# Reading the interface between a minibinder and trigger factor

The target is the FKBP-type prolyl isomerase domain of trigger factor from Dehalococcoides mccartyi. The site spans several strands and their neighbouring loops, where hydrophobic side chains lie among charged ones. A 91-residue minibinder meets it with two helices and an N-terminal loop.

Target sequence: GDMLLMQVESTLNGEPYLNREDMQYSVREEAIYPAPGFGDCLVDMVAGEPKEFSIVFPEDHARAELAGKTAAFKVTVREIKEEKLP

Starting binder sequence: NRARNRGEQSRVENLTPKQRILLPLIIRALNRLQDLINSAARRGRRSREVRRLRDYLYKLVDEFYGNPSESIQESVERRLRRLIARVRAAQ

Backbone model:
Amino acid sequence: GDMLLMQVESTLNGEPYLNREDMQYSVREEAIYPAPGFGDCLVDMVAGEPKEFSIVFPEDHARAELAGKTAAFKVTVREIKEEKLP
Amino acid sequence: NRARNRGEQSRVENLTPKQRILLPLIIRALNRLQDLINSAARRGRRSREVRRLRDYLYKLVDEFYGNPSESIQESVERRLRRLIARVRAAQ
């Protein structure tokens, strides 16, 4: 599958959450991290265009510090990398 | 003044040769662990075990993305490999 190099800015109920200048991330359905369903929010992104979206963690989420909170993301795809196997 | 903080190593071009080998391995392992966790949850397996695995996933992700250290990333790769093997062997 495709691997993205992306800049991520995010907050969790207004507090800093995940902020990375270079985050390599493999896009997938049913992603668990950094928030449930994150990969679905990245569909159709192109390099250079930022996208903003929010994900609400379920109230019964396994990590109490995340449960019920809203993660607000701003993602900019810097590169789309395809792993080429020899 | 436009002096940059030279202590931040978030850029991918600063990876060591070993990190360039480790990076795709770790990302594939994280994906495999997510698949195993989601499959266990769908099968109605022990909810406490699924919650523990999700917590471990977040912990490993935090360590991986938060630390550019070669040794930390080697440790994350080994722990992911061993965890995946244990989860597969259990069911």
């Amino acid at each position: 599958g495709d691997m993205l190099l992306m800049q991520v800015e995010s907050t969790l109920n207004g507090e800093p959450y995940l902020n990375r200048e270079d985050m390599q991330y493999s896009v997938r359905e049913e992603a668990i991290y950094p928030a449930p369903g994150f990969g679905d929010c990245l569909v159709d992104m192109v390099a250079g265009e930022p996208k903003e979206f929010s994900i609400v963690f379920p109230e019964d989420h396994a990590r109490a510090e995340l449960a019920g909170k809203t993660a607000a993301f701003k993602v900019t795809v810097r590169e789309i990398k395809e792993e080429k196997l020899p | 003044n436009r002096a940059r903080n030279r202590g931040e190593q978030s850029r991918v071009e600063n990876l060591t040769p070993k990190q360039r080998i480790l990076l795709p391995l770790i990302i594939r392992a994280l994906n495999r662990l997510q698949d195993l966790i989601n499959s266990a949850a769908r099968r109605g397996r022990r909810s406490r075990e699924v919650r523990r695995l999700r917590d471990y996933l977040y912990k490993l992700v935090d360590e991986f993305y938060g630390n550019p250290s070669e040794s930390i990333q080697e440790s994350v790769e080994r722990r992911l490999r061993r965890l995946i093997a244990r989860v597969r062997a259990a069911q």

All structures and outcomes here are computational predictions, not measurements. Each mutant is made from and compared with the reference, the best design so far, which is initially the starting binder. Mutations are always in the binder.

## Helix 2 and the N-terminal loop

Do V61→D, D62→T and Y65→V, together in helix 2, weaken or strengthen the binder's grip?

Result: They greatly weaken the predicted grip, and the mutant cannot be placed reliably on the target. In the reference, V61 rests on target Y33, D62 forms a salt bridge with target R63, and Y65 lies against target M23 and Y33 while hydrogen bonding to R20 and Q24. Putting a charge beside an aromatic ring while removing a salt bridge and a large side chain could be costly, but no single mutation can be blamed.

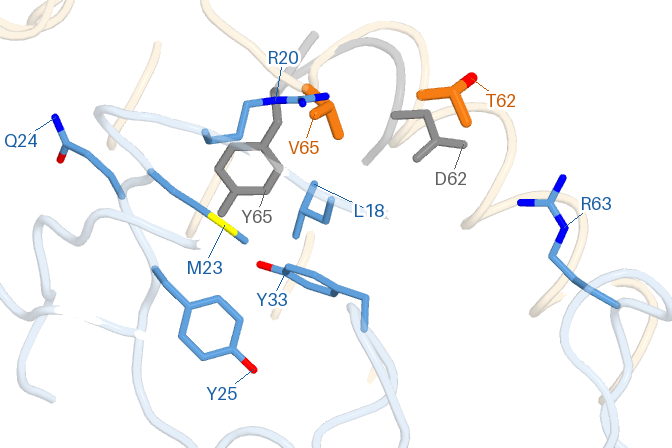
Y65→V and D62→T are laid onto the reference pose near target R20, M23, Y33 and R63, with old side chains gray, new ones orange and target residues blue. Only one of the repeated predictions is pictured each time, with dashes for its possible hydrogen bonds; the text counts only contacts that most of the models share.

Is binding lower or higher after S10→M in the loop?

Result: Predicted binding is higher, and this mutant becomes the reference. Serine only grazes target E21 and D22, and methionine only grazes D22. The neighbouring binder Q9, however, now meets target R20 and hydrogen bonds to the backbone of N19 and E21. The benefit may be indirect, arising from how the loop sits.

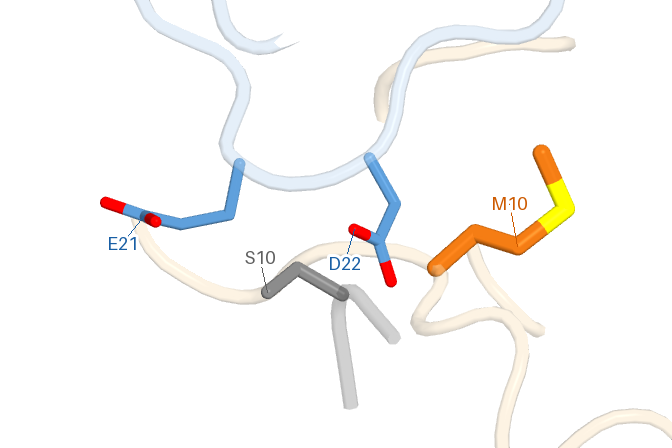
S10→M is shown beside target E21 and D22.

What does V61→I in helix 2 do to binding?

Result: It severely impairs modelled binding. Both side chains rest on target Y33, and the other change is the loss of a like-charge encounter between binder E13 and target D22, so the contacts do not explain the drop. Perhaps there is too little room for isoleucine's extra carbon.

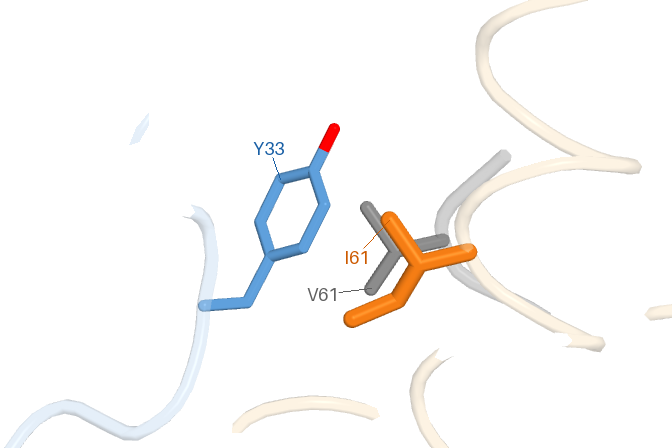
V61→I is shown with target Y33.

Does V12→P in the loop loosen or tighten the grip?

Result: It loosens the predicted grip. Proline keeps valine's contact with target L5 but loses the packing and backbone hydrogen bond with target D22, and binder Q9 loses its contacts too. Proline has no amide hydrogen and restricts the backbone, so it may change how this whole stretch lies against the target.

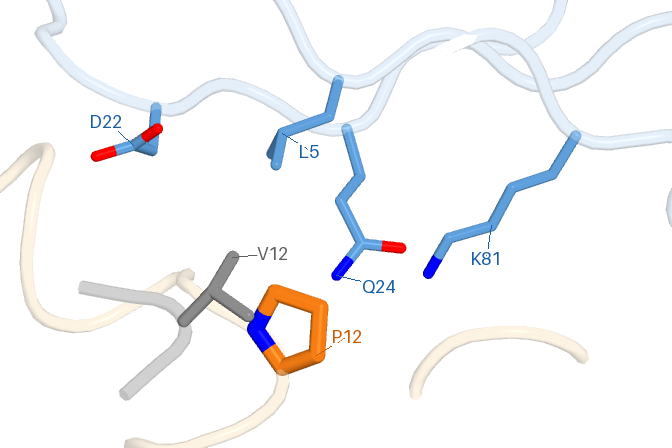
V12→P appears among target L5, D22, Q24 and K81.

## The helices and the target's loops

Is binding lower or higher after N38→L and R42→V in helix 1, with R46→W in the following loop?

Result: Computed binding is far lower, and no dependable bound arrangement emerges. In the reference, N38 hydrogen bonds to the backbone of target E30 and touches I32, while R42 and R46 form salt bridges with target E30 and D60, respectively. Hydrophobic replacements probably suit these acidic loops poorly, though their separate effects are unknown.

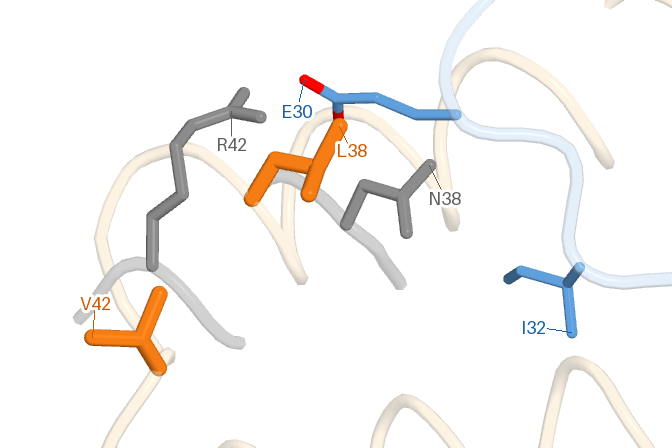
N38→L and R42→V are overlaid on the reference pose beside target E30 and I32.

What happens to binding with M10→Y in the loop, plus R54→I and V61→A in helix 2?

Result: Predicted binding improves, and all three mutations pass into the new reference. Y10 only brushes target D22, M23 and Q24. I54 keeps arginine's contact with target I32 and adds A62, while A61 still reaches target Y33. Binder D62 gains a hydrogen bond to Y33, and binder Q34 gains one to its backbone. A smaller residue at 61 may let Y33 settle, and isoleucine may suit its nonpolar neighbours, but neither effect is isolated.

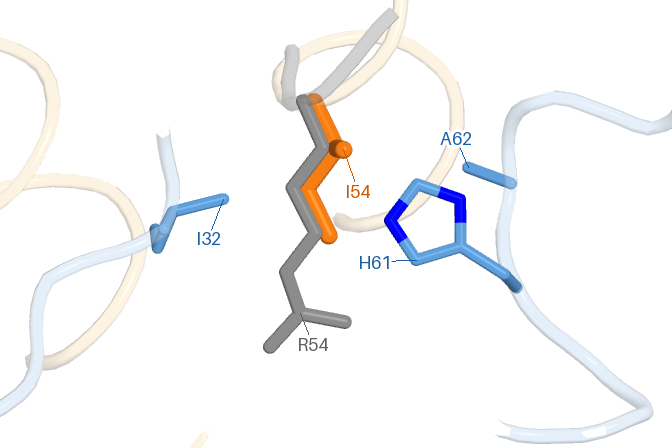
R54→I is shown near target I32, H61 and A62.

Do R42→K in helix 1 and D62→M and Y65→Q in helix 2 weaken or strengthen the grip?

Result: They sharply weaken the modelled grip, leaving the binder's placement uncertain. In the reference, R42 pairs with target E30, D62 hydrogen bonds to target Y33, and Y65 covers target M23 and Y33. Lysine preserves the charge, whereas methionine cannot replace aspartate as a strong hydrogen bond acceptor. That makes position 62 a suspect, although any of the three could contribute.

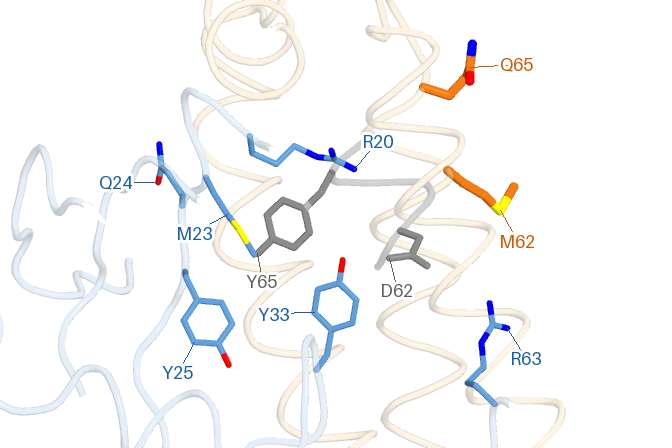
Y65→Q and D62→M are laid onto the reference pose near target M23, Q24, Y33 and R63.

## The N-terminal loop and the early turns of helix 1

Is binding lower or higher after Q9→F in the loop?

Result: Neither; predicted binding is essentially the same, and the reference stays. Glutamine lies against target R20 and hydrogen bonds to the backbone of E21, whereas phenylalanine finds no lasting partner. These glutamine contacts seem dispensable in this reference.

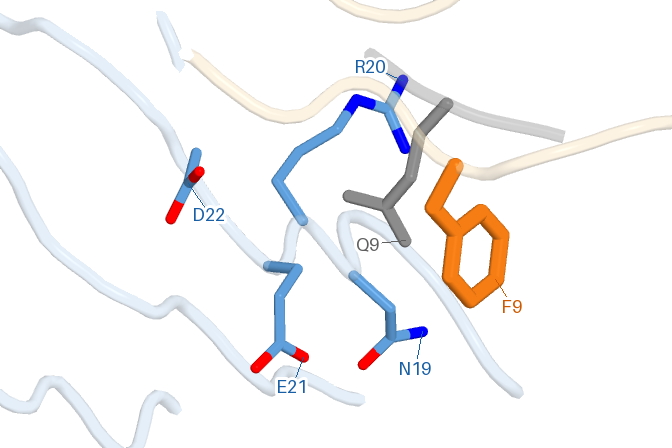
Q9→F is drawn with target N19, R20, E21 and D22.

What does R28→Y in the binder's helix 1 do to binding?

Result: It leaves computed binding about the same and is not carried forward. The arginine touches target L85, while tyrosine makes no persistent contact. This contact near the end of the target chain probably contributes little.

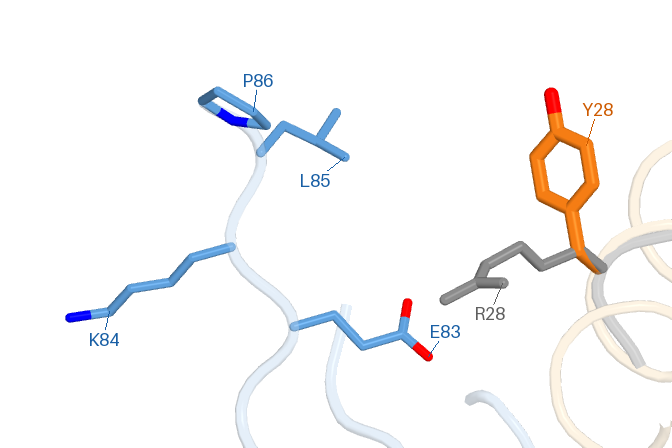
Binder R28→Y is shown near target E83, K84, L85 and P86.

Does L23→I in helix 1 weaken or strengthen the grip?

Result: Neither; the predicted grip is essentially unchanged, so the reference keeps leucine. Leucine sits against target Q24, which isoleucine only skims. Meanwhile, binder I27 gains contact with target S26, and binder N31 with target R28, which may offset the loss.

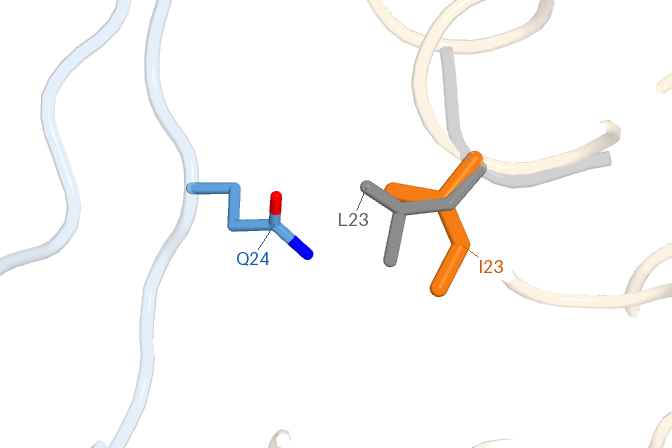
L23→I is shown beside target Q24.

## Along helix 2

Is binding lower or higher after Q9→Y in the loop, with K59→Q and D62→V in helix 2?

Result: Modelled binding is far lower. Y9 lies along target N19, R20 and E21 but lacks glutamine's hydrogen bond, and binder R11 loses its salt bridge with target D22. Q59 removes a positive charge near target R63, which should ease repulsion. V62 scarcely reaches target Y33 and loses aspartate's hydrogen bond to it. That loss is a plausible cause, but this combination cannot prove it.

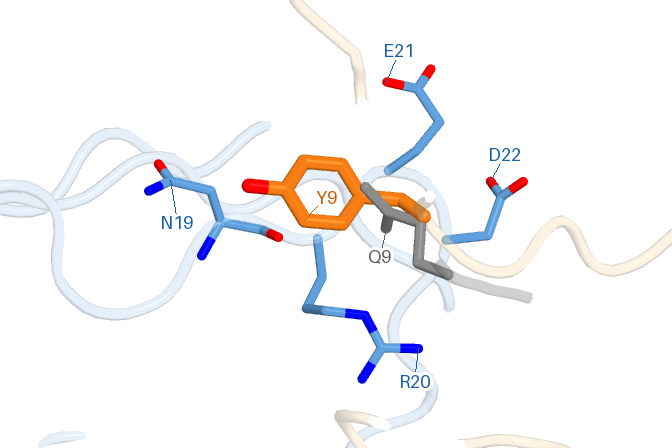
Q9→Y appears with target N19, R20, E21 and D22.

What does I54→L in helix 2 do to binding?

Result: It impairs predicted binding. Both isomers touch target I32 and A62, so the contacts alone give no explanation. Isoleucine branches closer to the backbone, and that shape may fit this spot better.

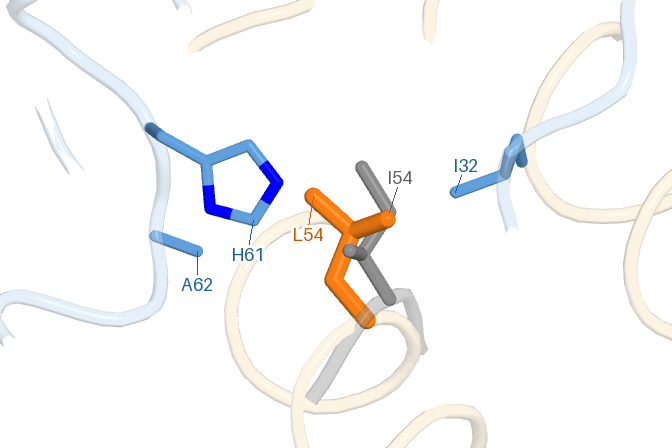
I54→L is drawn beside target I32, H61 and A62.

Does Y65→T in helix 2 loosen or tighten the grip?

Result: Neither; the computed grip is about the same, and the reference keeps tyrosine. Threonine retains the packing against target M23 and Y33 and the backbone hydrogen bond to R20. It gives up the bond to the backbone of target Q24 but adds bonds to R20 and Y33. Elsewhere, binder D55 gains a backbone hydrogen bond to target R63, while binder V12 loses its own to target D22. The new polar contacts may make up for the missing ring.

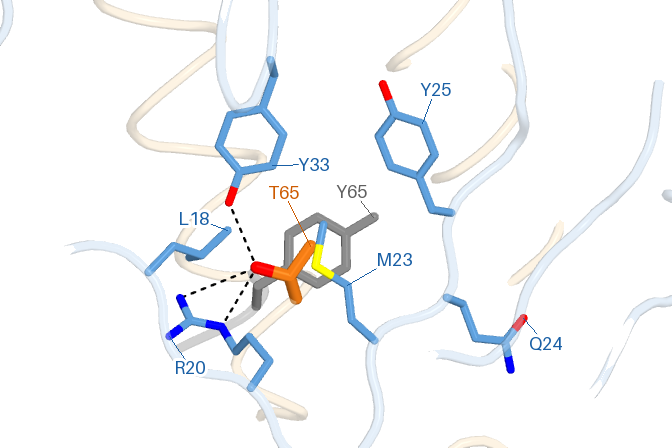
Y65→T is shown among target R20, M23, Q24, Y25 and Y33.

## The target backbone around I32

Is binding lower or higher after Y10→Q in the loop, with N31→D and Q34→N in helix 1?

Result: Predicted binding is far lower, and the binder shifts on the target. Position 10 remains a glancing contact. D31 trades hydrogen bonds with target S26 and R28 for a salt bridge with that arginine, and binder R11 parts from target D22. N34 still touches target I32 but loses glutamine's hydrogen bonds to the backbone of I32 and Y33. Asparagine may be too short to reach, although the mutations' effects cannot be separated.

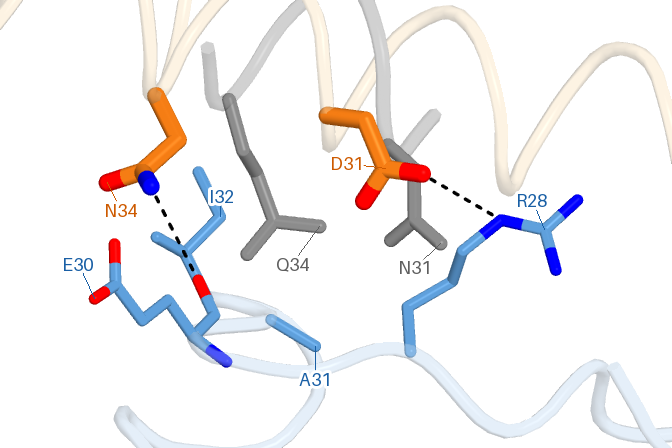
Q34→N and N31→D are shown near target R28, E30, A31 and I32, with the reference binder laid onto the new pose.

What do E13→G in the loop, I37→L in helix 1 and Y58→Q in helix 2 do to binding?

Result: They greatly impair modelled binding. Binder Y58 nestles among target I32, Y33, P34, H61, R63 and L66, hydrogen bonding to the backbone of I32 and P34. Glutamine keeps only the I32 bond and the R63 contact. L37 draws back from target I32, and binder I54 and L57 lose contact with I32 and Y33, respectively. G13 removes a negative charge near target D22, but the lost packing probably outweighs any relief. The missing ring is a likely contributor, though it is not tested alone.

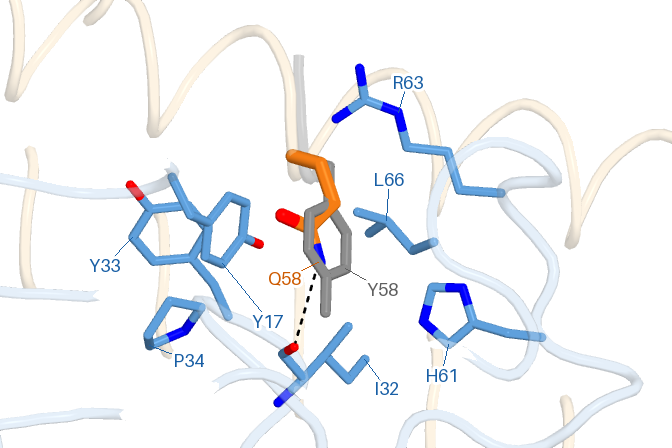
Y58→Q is drawn among target I32, Y33, P34, H61, R63 and L66.

## Charged side chains in the loop and helix 2

Does R11→E in the loop weaken or strengthen the grip?

Result: Neither; the predicted grip is essentially unchanged, and the reference stands. Arginine touches target E21 and forms a salt bridge with D22, but also sits near the positive target R78. Glutamate holds no stable contact, and binder V12 loses its packing with target L5 and its backbone bond to D22. Either these contacts matter little, or reduced repulsion balances their loss.

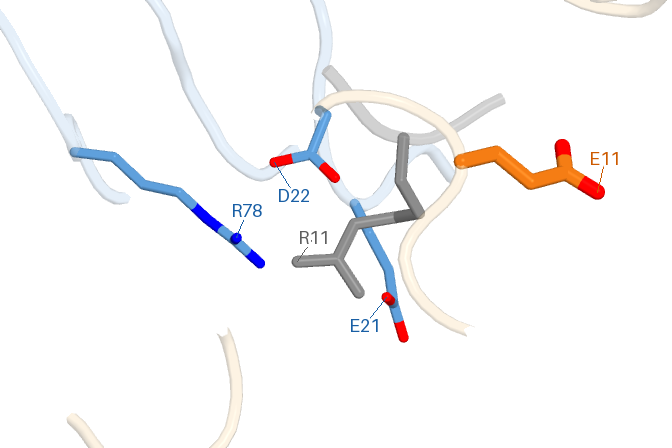
R11→E is shown with target E21, D22 and R78.

Is binding lower or higher after R11→Q at the same position?

Result: Neither; computed binding is about the same, so arginine stays. Glutamine touches target D22 with neither the salt bridge nor the like charge near target R78. Positive, negative and neutral side chains fare alike, suggesting that charge here has little net effect.

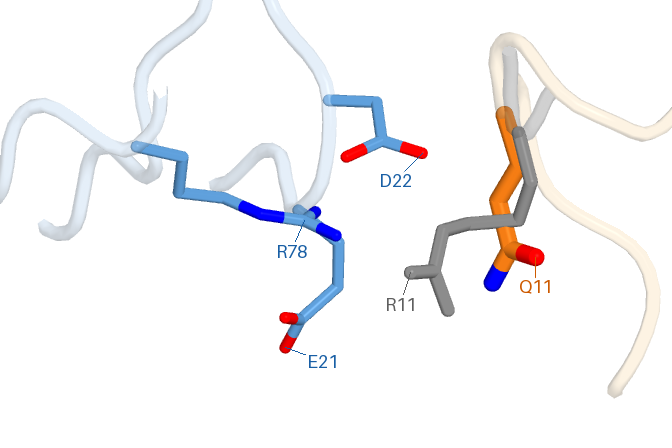
R11→Q appears beside target E21, D22 and R78.

What does D62→K in helix 2 do to binding?

Result: It severely impairs predicted binding, and no trustworthy complex emerges. In the reference, aspartate hydrogen bonds to target Y33, with target R63 nearby. Lysine is longer, cannot accept that bond and may repel the arginine. This single mutation shows that the position is sensitive, which fits the poor results of the combinations containing threonine, methionine or valine here.

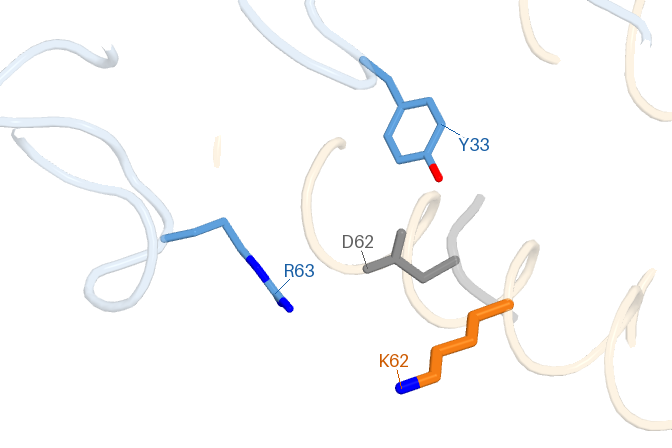
D62→K is laid onto the reference pose beside target Y33 and R63.

Does D55→E in helix 2 weaken or strengthen the grip?

Result: Neither; the modelled grip is essentially unchanged, and the mutation is not kept. Aspartate touches target R63 and forms a salt bridge with it. Glutamate loses the bridge but lies against target A62 and R63, so this charge pair appears replaceable.

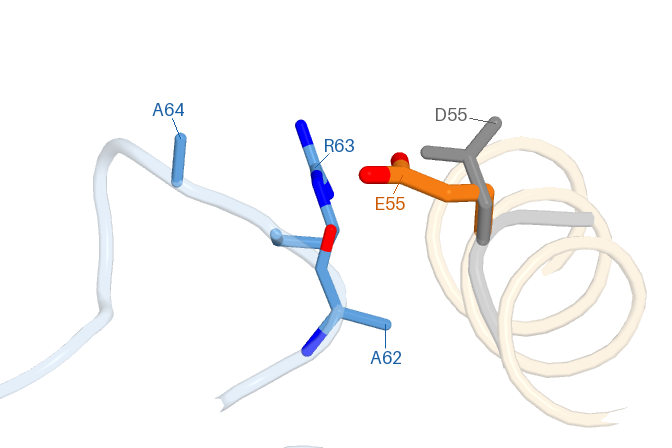
D55→E is shown near target A62, R63 and A64.

## The whole interface

The best design overall carries S10→Y, R54→I and V61→A, and it is predicted to bind far better than the start, with a confidently modelled interface.

Final binder sequence: NRARNRGEQYRVENLTPKQRILLPLIIRALNRLQDLINSAARRGRRSREVRRLIDYLYKLADEFYGNPSESIQESVERRLRRLIARVRAAQ

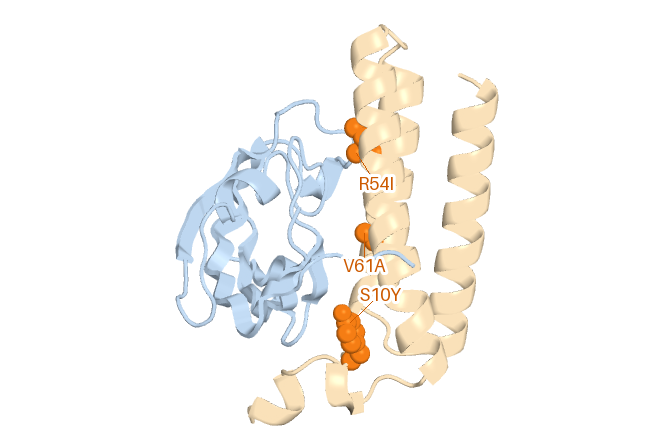
The final complex shows the target in pale blue and the binder in pale orange, with side chains that differ from the start as orange spheres.

The predictions favor a binder that fits closely around target I32 and Y33. On helix 2, that means isoleucine over leucine at 54, a small side chain at 61, and aspartate at 62 to hydrogen bond with Y33. Combined mutations also suggest, less directly, keeping tyrosine at 58, isoleucine at 37, the hydrogen bonding amides of binder N31, Q34 and N38, and positive charges facing target E30 and D60.

There is more predicted freedom at binder positions 9, 11, 23, 28 and 55, and threonine can stand in for tyrosine at 65. Methionine is favored over serine at 10, and the best design has tyrosine there, though none of them makes much contact. The predictions argue against proline at 12, extra bulk at 61, a positive charge at 62, and wholesale replacement of the helices' polar contacts with hydrophobic side chains.